The starting design is a 115-residue nanobody that sits against helices and loops of its target, the PTS system transporter subunit IIB from Actinomycetes.

Target sequence: MASKAEKIVAGLGGLDNIEEIEGCITRLRTEVNDPELVDEAALKAAGAHGVVKMGTAIQVVIGTDADPIAAEIEDMM

Starting nanobody: QVQLQESGGGLVQPGGSLRLSCAASGSVSSIIAMGWYRQPPGKQREWVATIFSSGTIKYADSVKGRFAISRDNAKNTVYLQMNDLKPEDTAVYYCNALLLLGQSWGQGTQVTVSS

The two are predicted to dock like this:
């Protein structure tokens, strides 16, 4: 089974699509290379309550585990 | 690793149809999206269509309404149904698999639309 962090990475278009990521309480704040590779349905299936896209800046509202998930993703990078 | 095998290319008259297939093998559970790109003669490779593992589908503007991408999960195969083909659709069509880390590419299949 893919971890929650891996499912979030998949929804963001894969590791190579993530330029920056950090946790902010309940949000993952990300910068991506290609926003067209972002799959909002996959992010919601992974537990996101919302996804906000502003160009290449993608915020994923996932809950109070945002900081540990961001750390897991950074370790993959 | 993921291996991709395209098939279904060929020569067709304008207005005709072709169906491309791309069978994936290997570590297929790592695939997050599959899609098609094409490289017209003397031009750079361009994106055509993508189907995400979630079922989300996206198309390039130039093919919307004429091309349809679909997936058979049991066969790990993605299809591109190409209808109302035009000479500008002539290209080598490449299957692509987007992975958690990196991508895989097929060898390509030639589609030629000519009288």
């Amino acid at each position: 089974m893919a971890s929650k962090a891996e499912k979030i990475v998949a929804g963001l278009g894969g590791l190579d699509n993530i330029e920056e990521i950090e946790g902010c309480i309940t949000r993952l704040r990300t910068e991506v290379n290609d926003p067209e590779l972002v799959d909002e349905a996959a992010l919601k299936a992974a537990g996101a309550h919302g996804v906000v896209k502003m160009g290449t800046a993608i915020q994923v509202v996932i809950g109070t585990d945002a900081d540990p998930i961001a750390a897991e993703i950074e370790d993959m990078m | 690793q993921v291996q991709l095998q395209e098939s279904g290319g060929g020569l067709v008259q304008p207005g005709g149809s072709l169906r491309l297939s791309c069978a994936a093998s290997g570590s297929v559970s790592s695939i997050i999206a599959m899609g098609w790109y094409r490289q017209p003669p003397g031009k750079q490779r361009e994106w055509v269509a993508t189907i995400f593992s979630s079922g989300t589908i996206k198309y390039a503007d130039s093919v919307k309404g004429r091309f349809a991408i679909s997936r058979d999960n049991a066969k790990n195969t993605v299809y591109l149904q190409m209808n109302d083909l035009k000479p500008e659709d002539t290209a080598v069509y490449y299957c692509n698999a987007l992975l958690l880390l990196g991508q895989s590419w097929g060898q390509g299949t030639q589609v030629t639309v000519s009288s």

Every structure and binding outcome here is a computational estimate, and none has been measured. Numbering runs sequentially along each chain, not by an antibody scheme.

In the binder's CDR1, Ile32 rests on target Ala10 and Gly13. In CDR2, Phe52 lies against target Leu37 and Asp39, Ser54 and Thr56 hydrogen-bond to that aspartate, and Lys58 forms a salt bridge with target Glu36. In CDR3, Leu98, Leu100 and Leu101 cover target Val9, Ala10, Gly13, Leu15 and Leu37, while the backbones of Leu100 and Gly102 hydrogen-bond to target Leu15 and Asp16, respectively. Each variant is made from the best design so far, called the parent, and compared with it.

Problem: What's I32N likely to do to binding?

Solution: Likely diminish it. Asn32 still meets target Ala10 but loses Gly13, and binder Leu100 also slips off Ala10. A polar amide seems a poorer partner than isoleucine for this nonpolar patch.

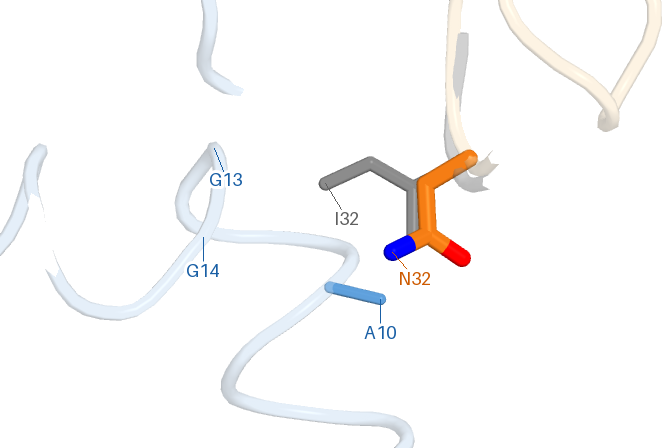
I32N beside target Ala10, Gly13 and Gly14, with the old side chain gray, the new one orange and target residues blue. Dashes in these pictures mark polar contacts in a single prediction; the discussion ignores those that don't recur across predictions.

Problem: Does F52T/S54G/L98F strengthen or weaken the complex with the target?

Solution: It is predicted to weaken it greatly. The edits remove the ring lying on target Leu37 and a hydroxyl bonded to Asp39, and add bulk beside Gly13. The variant has no reliable pose, and the blame cannot be divided among its edits.

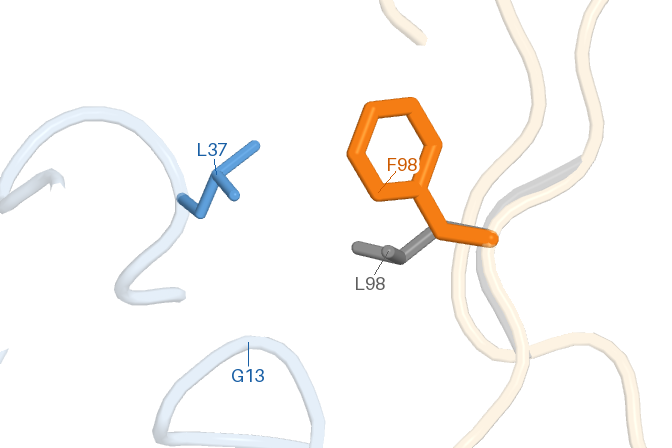
L98F, overlaid on the parent's pose, near target Gly13 and Leu37.

Problem: Can you predict the consequence of L100V for target engagement?

Solution: Probably weaker engagement. Val100 keeps the backbone hydrogen bond with target Leu15 but no longer touches Val9 or Ala10. Valine is hydrophobic too, only shorter, which suggests that reach matters here.

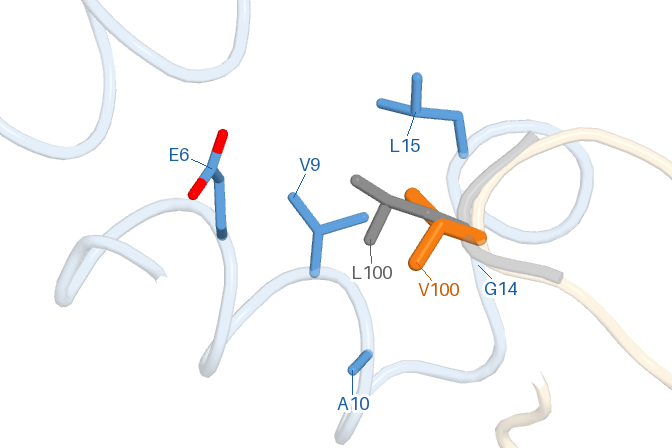
L100V among target Glu6, Val9, Ala10 and Leu15.

Problem: What's L100P/L101M/G102L likely to do to binding?

Solution: Likely diminish it sharply, with no dependable placement on the target. Proline lacks an amide hydrogen and could disturb the backbone bond with target Leu15, while replacing glycine may restrict the loop near Asp16. Neither idea is tested separately.

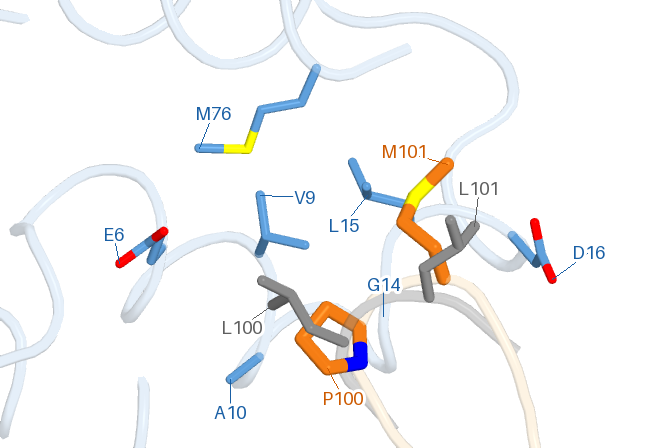
L100P and L101M on the parent's pose, with target Val9, Ala10, Leu15, Asp16 and Met76.

Problem: Does F52S strengthen or weaken the complex?

Solution: It weakens the modelled complex a great deal. Ser52 gains a hydrogen bond to target Asp39 but gives up the ring's packing against Leu37 and Asp39. A small polar contact apparently cannot replace that broad surface.

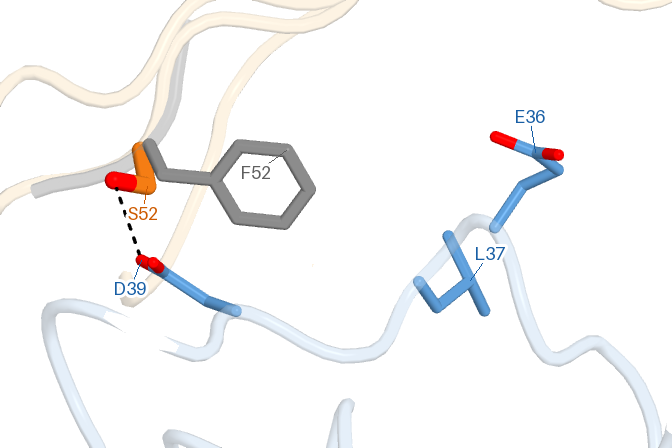
F52S next to target Glu36, Leu37 and Asp39.

Problem: What would F52R/S53A/L100E mean for target engagement?

Solution: Probably much weaker engagement, and no clear pose emerges. Binder Ser53 has no steady target contact in the parent, whereas Phe52 and Leu100 both supply hydrophobic packing. Putting charges at those positions is the likelier cause, though the edits arrive together.

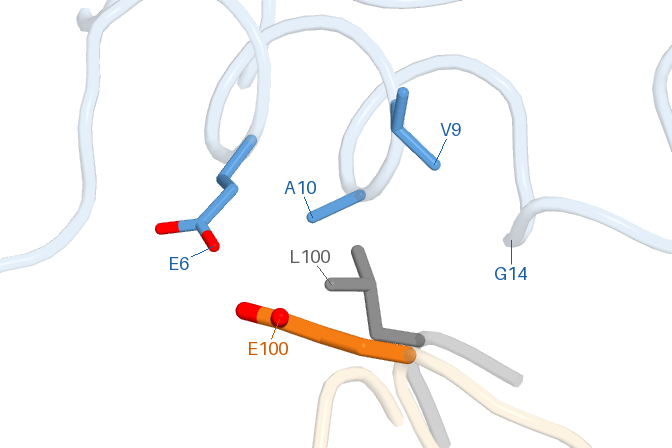
L100E, superimposed on the parent's pose, near target Glu6, Val9 and Ala10.

Problem: What's L100R likely to do to binding?

Solution: Likely diminish it severely. The nanobody can no longer be placed with confidence. Arginine has the length that valine lacks, but its charged tip is presumably ill suited to target Val9 and Ala10.

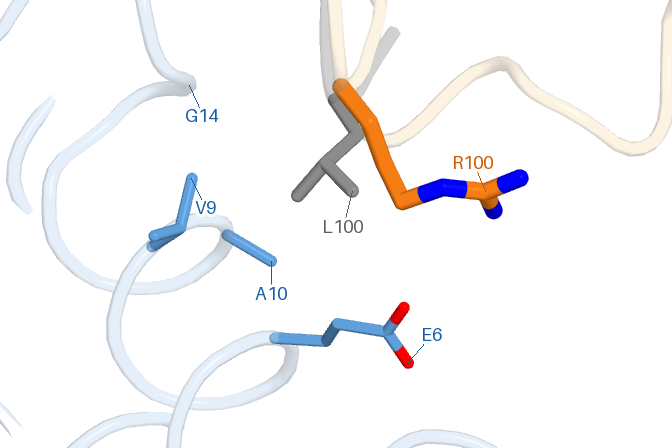
L100R with target Glu6, Val9, Ala10 and Gly14.

Problem: Does S54N strengthen or weaken the complex?

Solution: It is expected to weaken it. Asn54 hydrogen-bonds to target Asp39 just as serine does, so the contacts leave the loss unexplained.

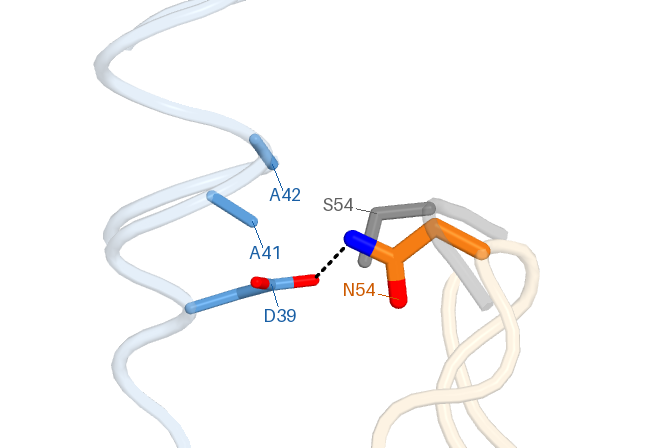
S54N beside target Asp39, Ala41 and Ala42.

Problem: What do you predict T56R does to target engagement?

Solution: Probably far weaker engagement, without a trustworthy pose. Arginine might look like a natural partner for target Asp39, but the compact threonine already hydrogen-bonds to it. A long cation may not fit, or may be repelled by nearby target Lys53.

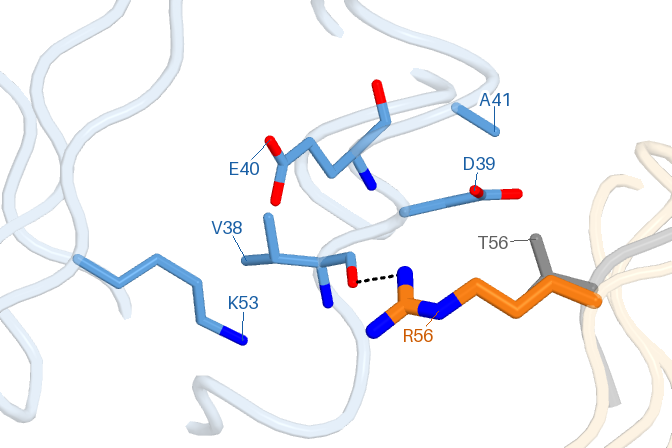
T56R near target Val38, Asp39, Glu40 and Lys53.

Problem: What's L101D likely to do to binding?

Solution: Likely nothing much, and the parent stays. Asp101 still leans on target Leu15, although it brings a negative charge close to Asp16, and binder Gly102 loses its hydrogen bond to that residue. Position 101 appears more forgiving than position 100.

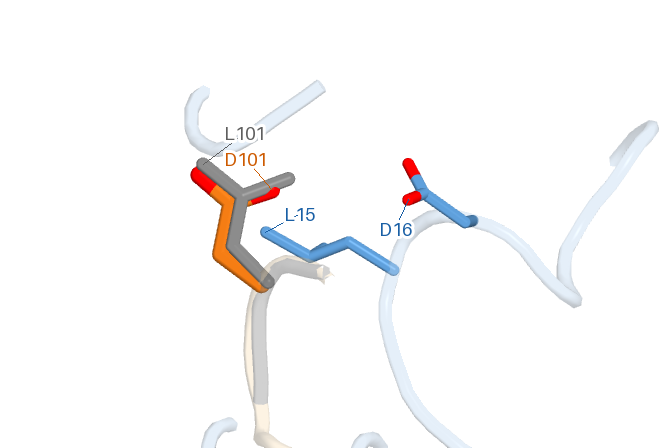
L101D with target Leu15 and Asp16.

Problem: Does K58R strengthen or weaken the complex?

Solution: Neither, by prediction, so lysine stays. Arginine reproduces the salt bridge with target Glu36 and the hydrogen bonds to the backbone of Glu36 and Val38. It also remains near the like charge of target Lys53.

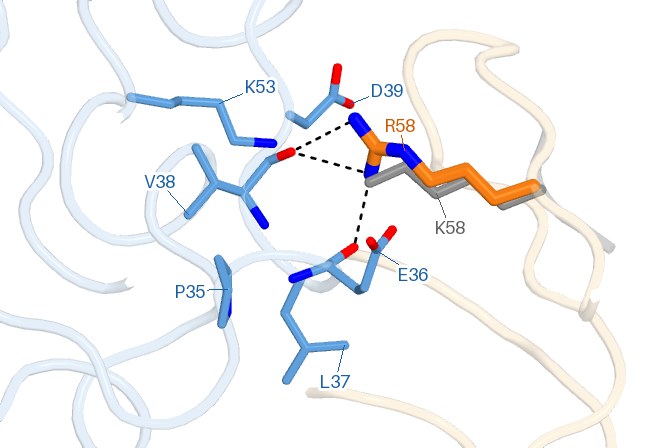
K58R among target Glu36, Val38 and Lys53.

Problem: How would I32L/T56K/G102N affect target engagement?

Solution: Probably much weaker engagement, with the pose left uncertain. The edits alter residues that contact target Ala10, Gly13, Asp39 and Asp16. T56K echoes T56R in swapping a hydroxyl for a long cation, but the other edits could contribute too.

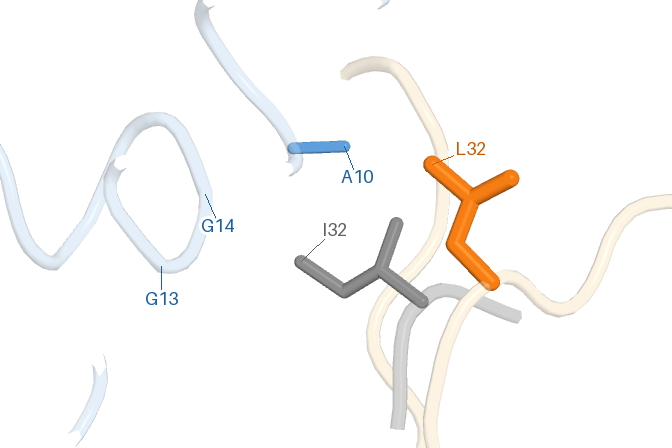
I32L beside target Ala10, Gly13 and Gly14.

Problem: What's M34T likely to do to binding?

Solution: Likely enhance it, and this variant becomes the parent. Neither Met34 nor Thr34 steadily contacts the target, and binder Ile32 even loses touch with target Gly13, so the contacts don't explain the gain. This position usually points into a nanobody's core and might influence how the loops sit.

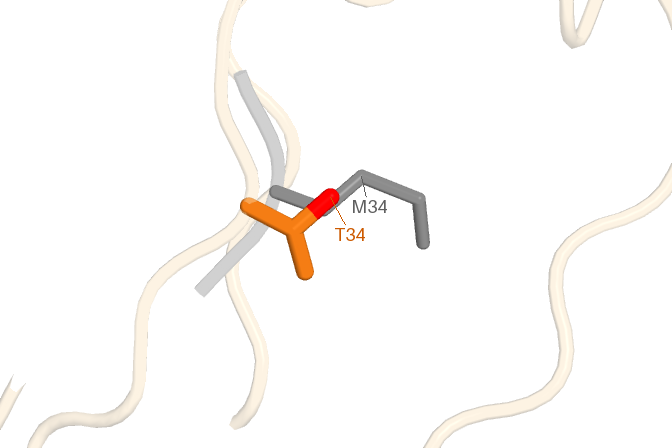
M34T, with no target residue close enough to be drawn.

Problem: Does F52R strengthen or weaken the complex?

Solution: It weakens the predicted complex drastically, leaving no convincing pose. Tried alone this time, arginine fails to replace phenylalanine despite the nearby target Asp39. Together with F52S, this suggests that the site needs nonpolar packing on target Leu37.

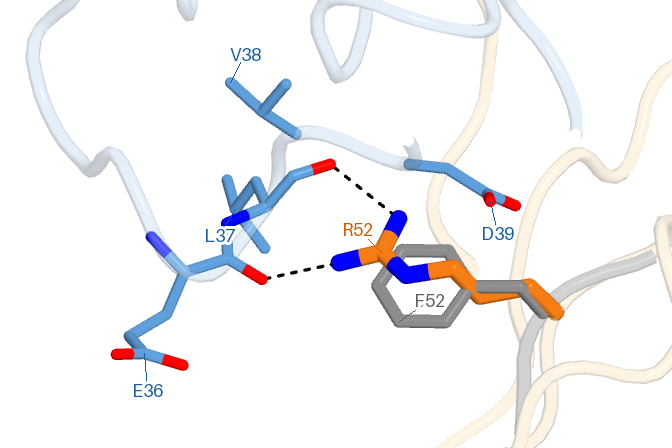
F52R near target Glu36, Leu37, Val38 and Asp39.

Problem: Can you predict the consequence of I32V/L98I/L99R for target engagement?

Solution: Probably far weaker engagement. Val32 retains the contact with target Ala10, and Arg99 only grazes Gly14, as leucine does. Ile98 holds on to target Leu37 but loses Gly13. That makes the altered branching at position 98 a suspect, although no variant isolates it.

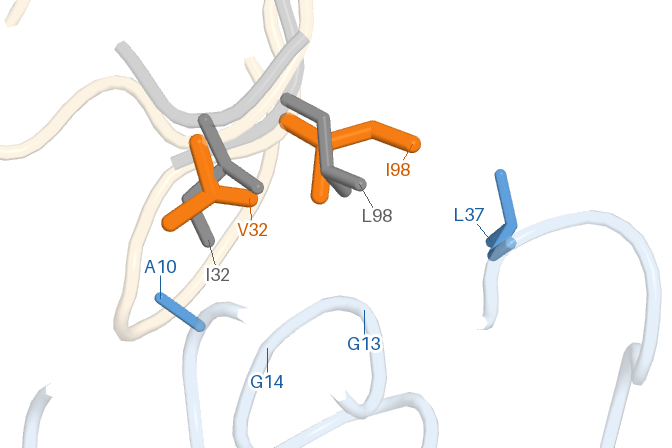
I32V and L98I with target Ala10, Gly13, Gly14 and Leu37.

Problem: What's L101R likely to do to binding?

Solution: Likely enhance it, so L101R joins M34T in the parent. Arg101 preserves the packing against target Leu15 and adds a hydrogen bond to the backbone of Met76. Its hydrocarbon stem can plausibly stand in for leucine while its tip reaches farther.

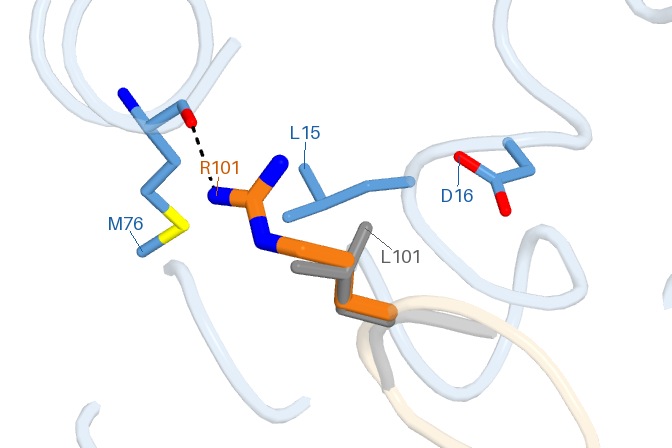
L101R beside target Leu15, Asp16 and Met76.

Problem: Does A33G/S53A/S54T strengthen or weaken the complex?

Solution: It strengthens the modelled complex, and all three edits are carried forward. Thr54 keeps the hydrogen bond to target Asp39 and now also touches Ala42, plausibly through its extra methyl group. Gly33 and Ala53 make no steady target contact but may reshape the loops, so the credit belongs to the set. Elsewhere, binder Trp47 settles against target Glu36, while binder Lys58 loses its salt bridge and backbone hydrogen bond to that residue.

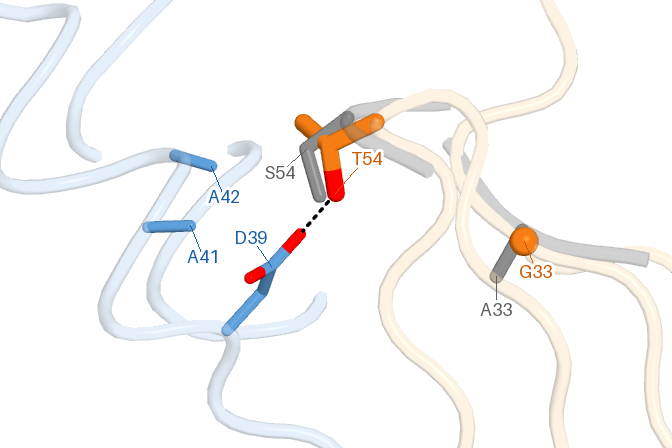
S54T and A33G, with target Asp39, Ala41 and Ala42.

Problem: What would R101L mean for target engagement?

Solution: Probably little change, and Arg101 stays. Restoring leucine keeps the contact with target Leu15 and drops the bond to Met76. Arginine's earlier advantage may therefore depend on the surrounding sequence, and that bond looks dispensable in this parent.

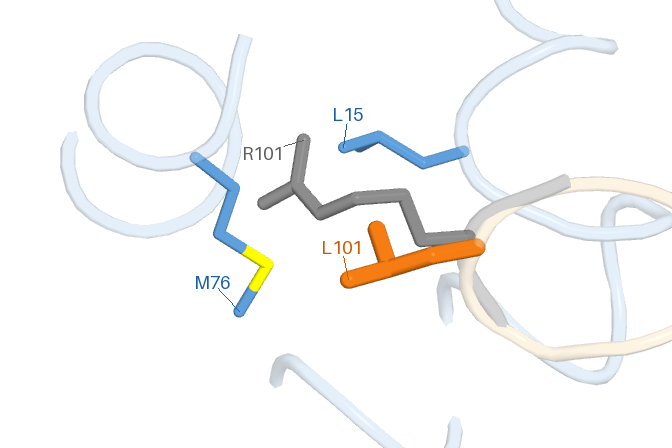
R101L next to target Leu15 and Met76.

Problem: What's F52Y/K58W/L100I likely to do to binding?

Solution: Likely diminish it greatly, and no pose is reliable enough to interpret. The edits add a hydroxyl to the ring on target Leu37, replace the amine bonded to the Val38 backbone with a bulky indole, and shift the branching beside Val9 and Ala10. Any of these could be responsible.

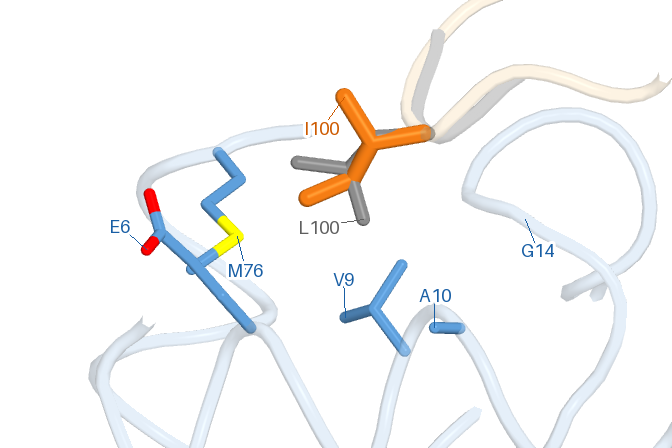
L100I among target Glu6, Val9, Ala10 and Met76.

The best design carries A33G/M34T/S53A/S54T/L101R. It is predicted to bind far better than the starting nanobody, and its interface is modelled with confidence.

Final nanobody: QVQLQESGGGLVQPGGSLRLSCAASGSVSSIIGTGWYRQPPGKQREWVATIFATGTIKYADSVKGRFAISRDNAKNTVYLQMNDLKPEDTAVYYCNALLLRGQSWGQGTQVTVSS

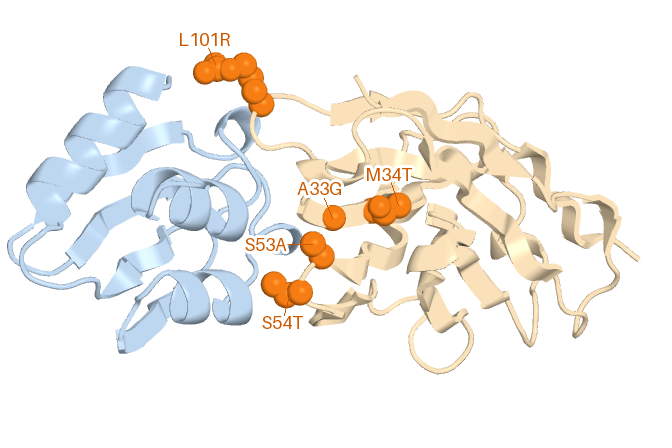
The whole final complex, with the target pale blue, the binder pale orange and the side chains that differ from the start as orange spheres.

For this target, the predictions favor well-fitted hydrophobic packing alongside short hydrogen-bond donors. Binder Phe52 should keep its ring on target Leu37, and binder Leu100 needs both its reach and its nonpolar character to cover target Val9 and Ala10. Binder Ile32 is best left hydrophobic, and Leu98 is worth keeping, though it is only ever changed alongside other residues. Around target Asp39, the preference is for small hydroxyl-bearing side chains, with threonine at binder positions 54 and 56 in the best design.

There is more freedom at binder position 58, which takes lysine or arginine, and at 101, where quite different side chains maintain contact with target Leu15. Thr34 is favored without any steady target contact, and Gly33 and Ala53 come as a package with Thr54. The predictions argue against shrinking or charging positions 52 and 100, placing asparagine at 32 or 54, and putting a long cation at 56 simply because an acidic target residue lies nearby.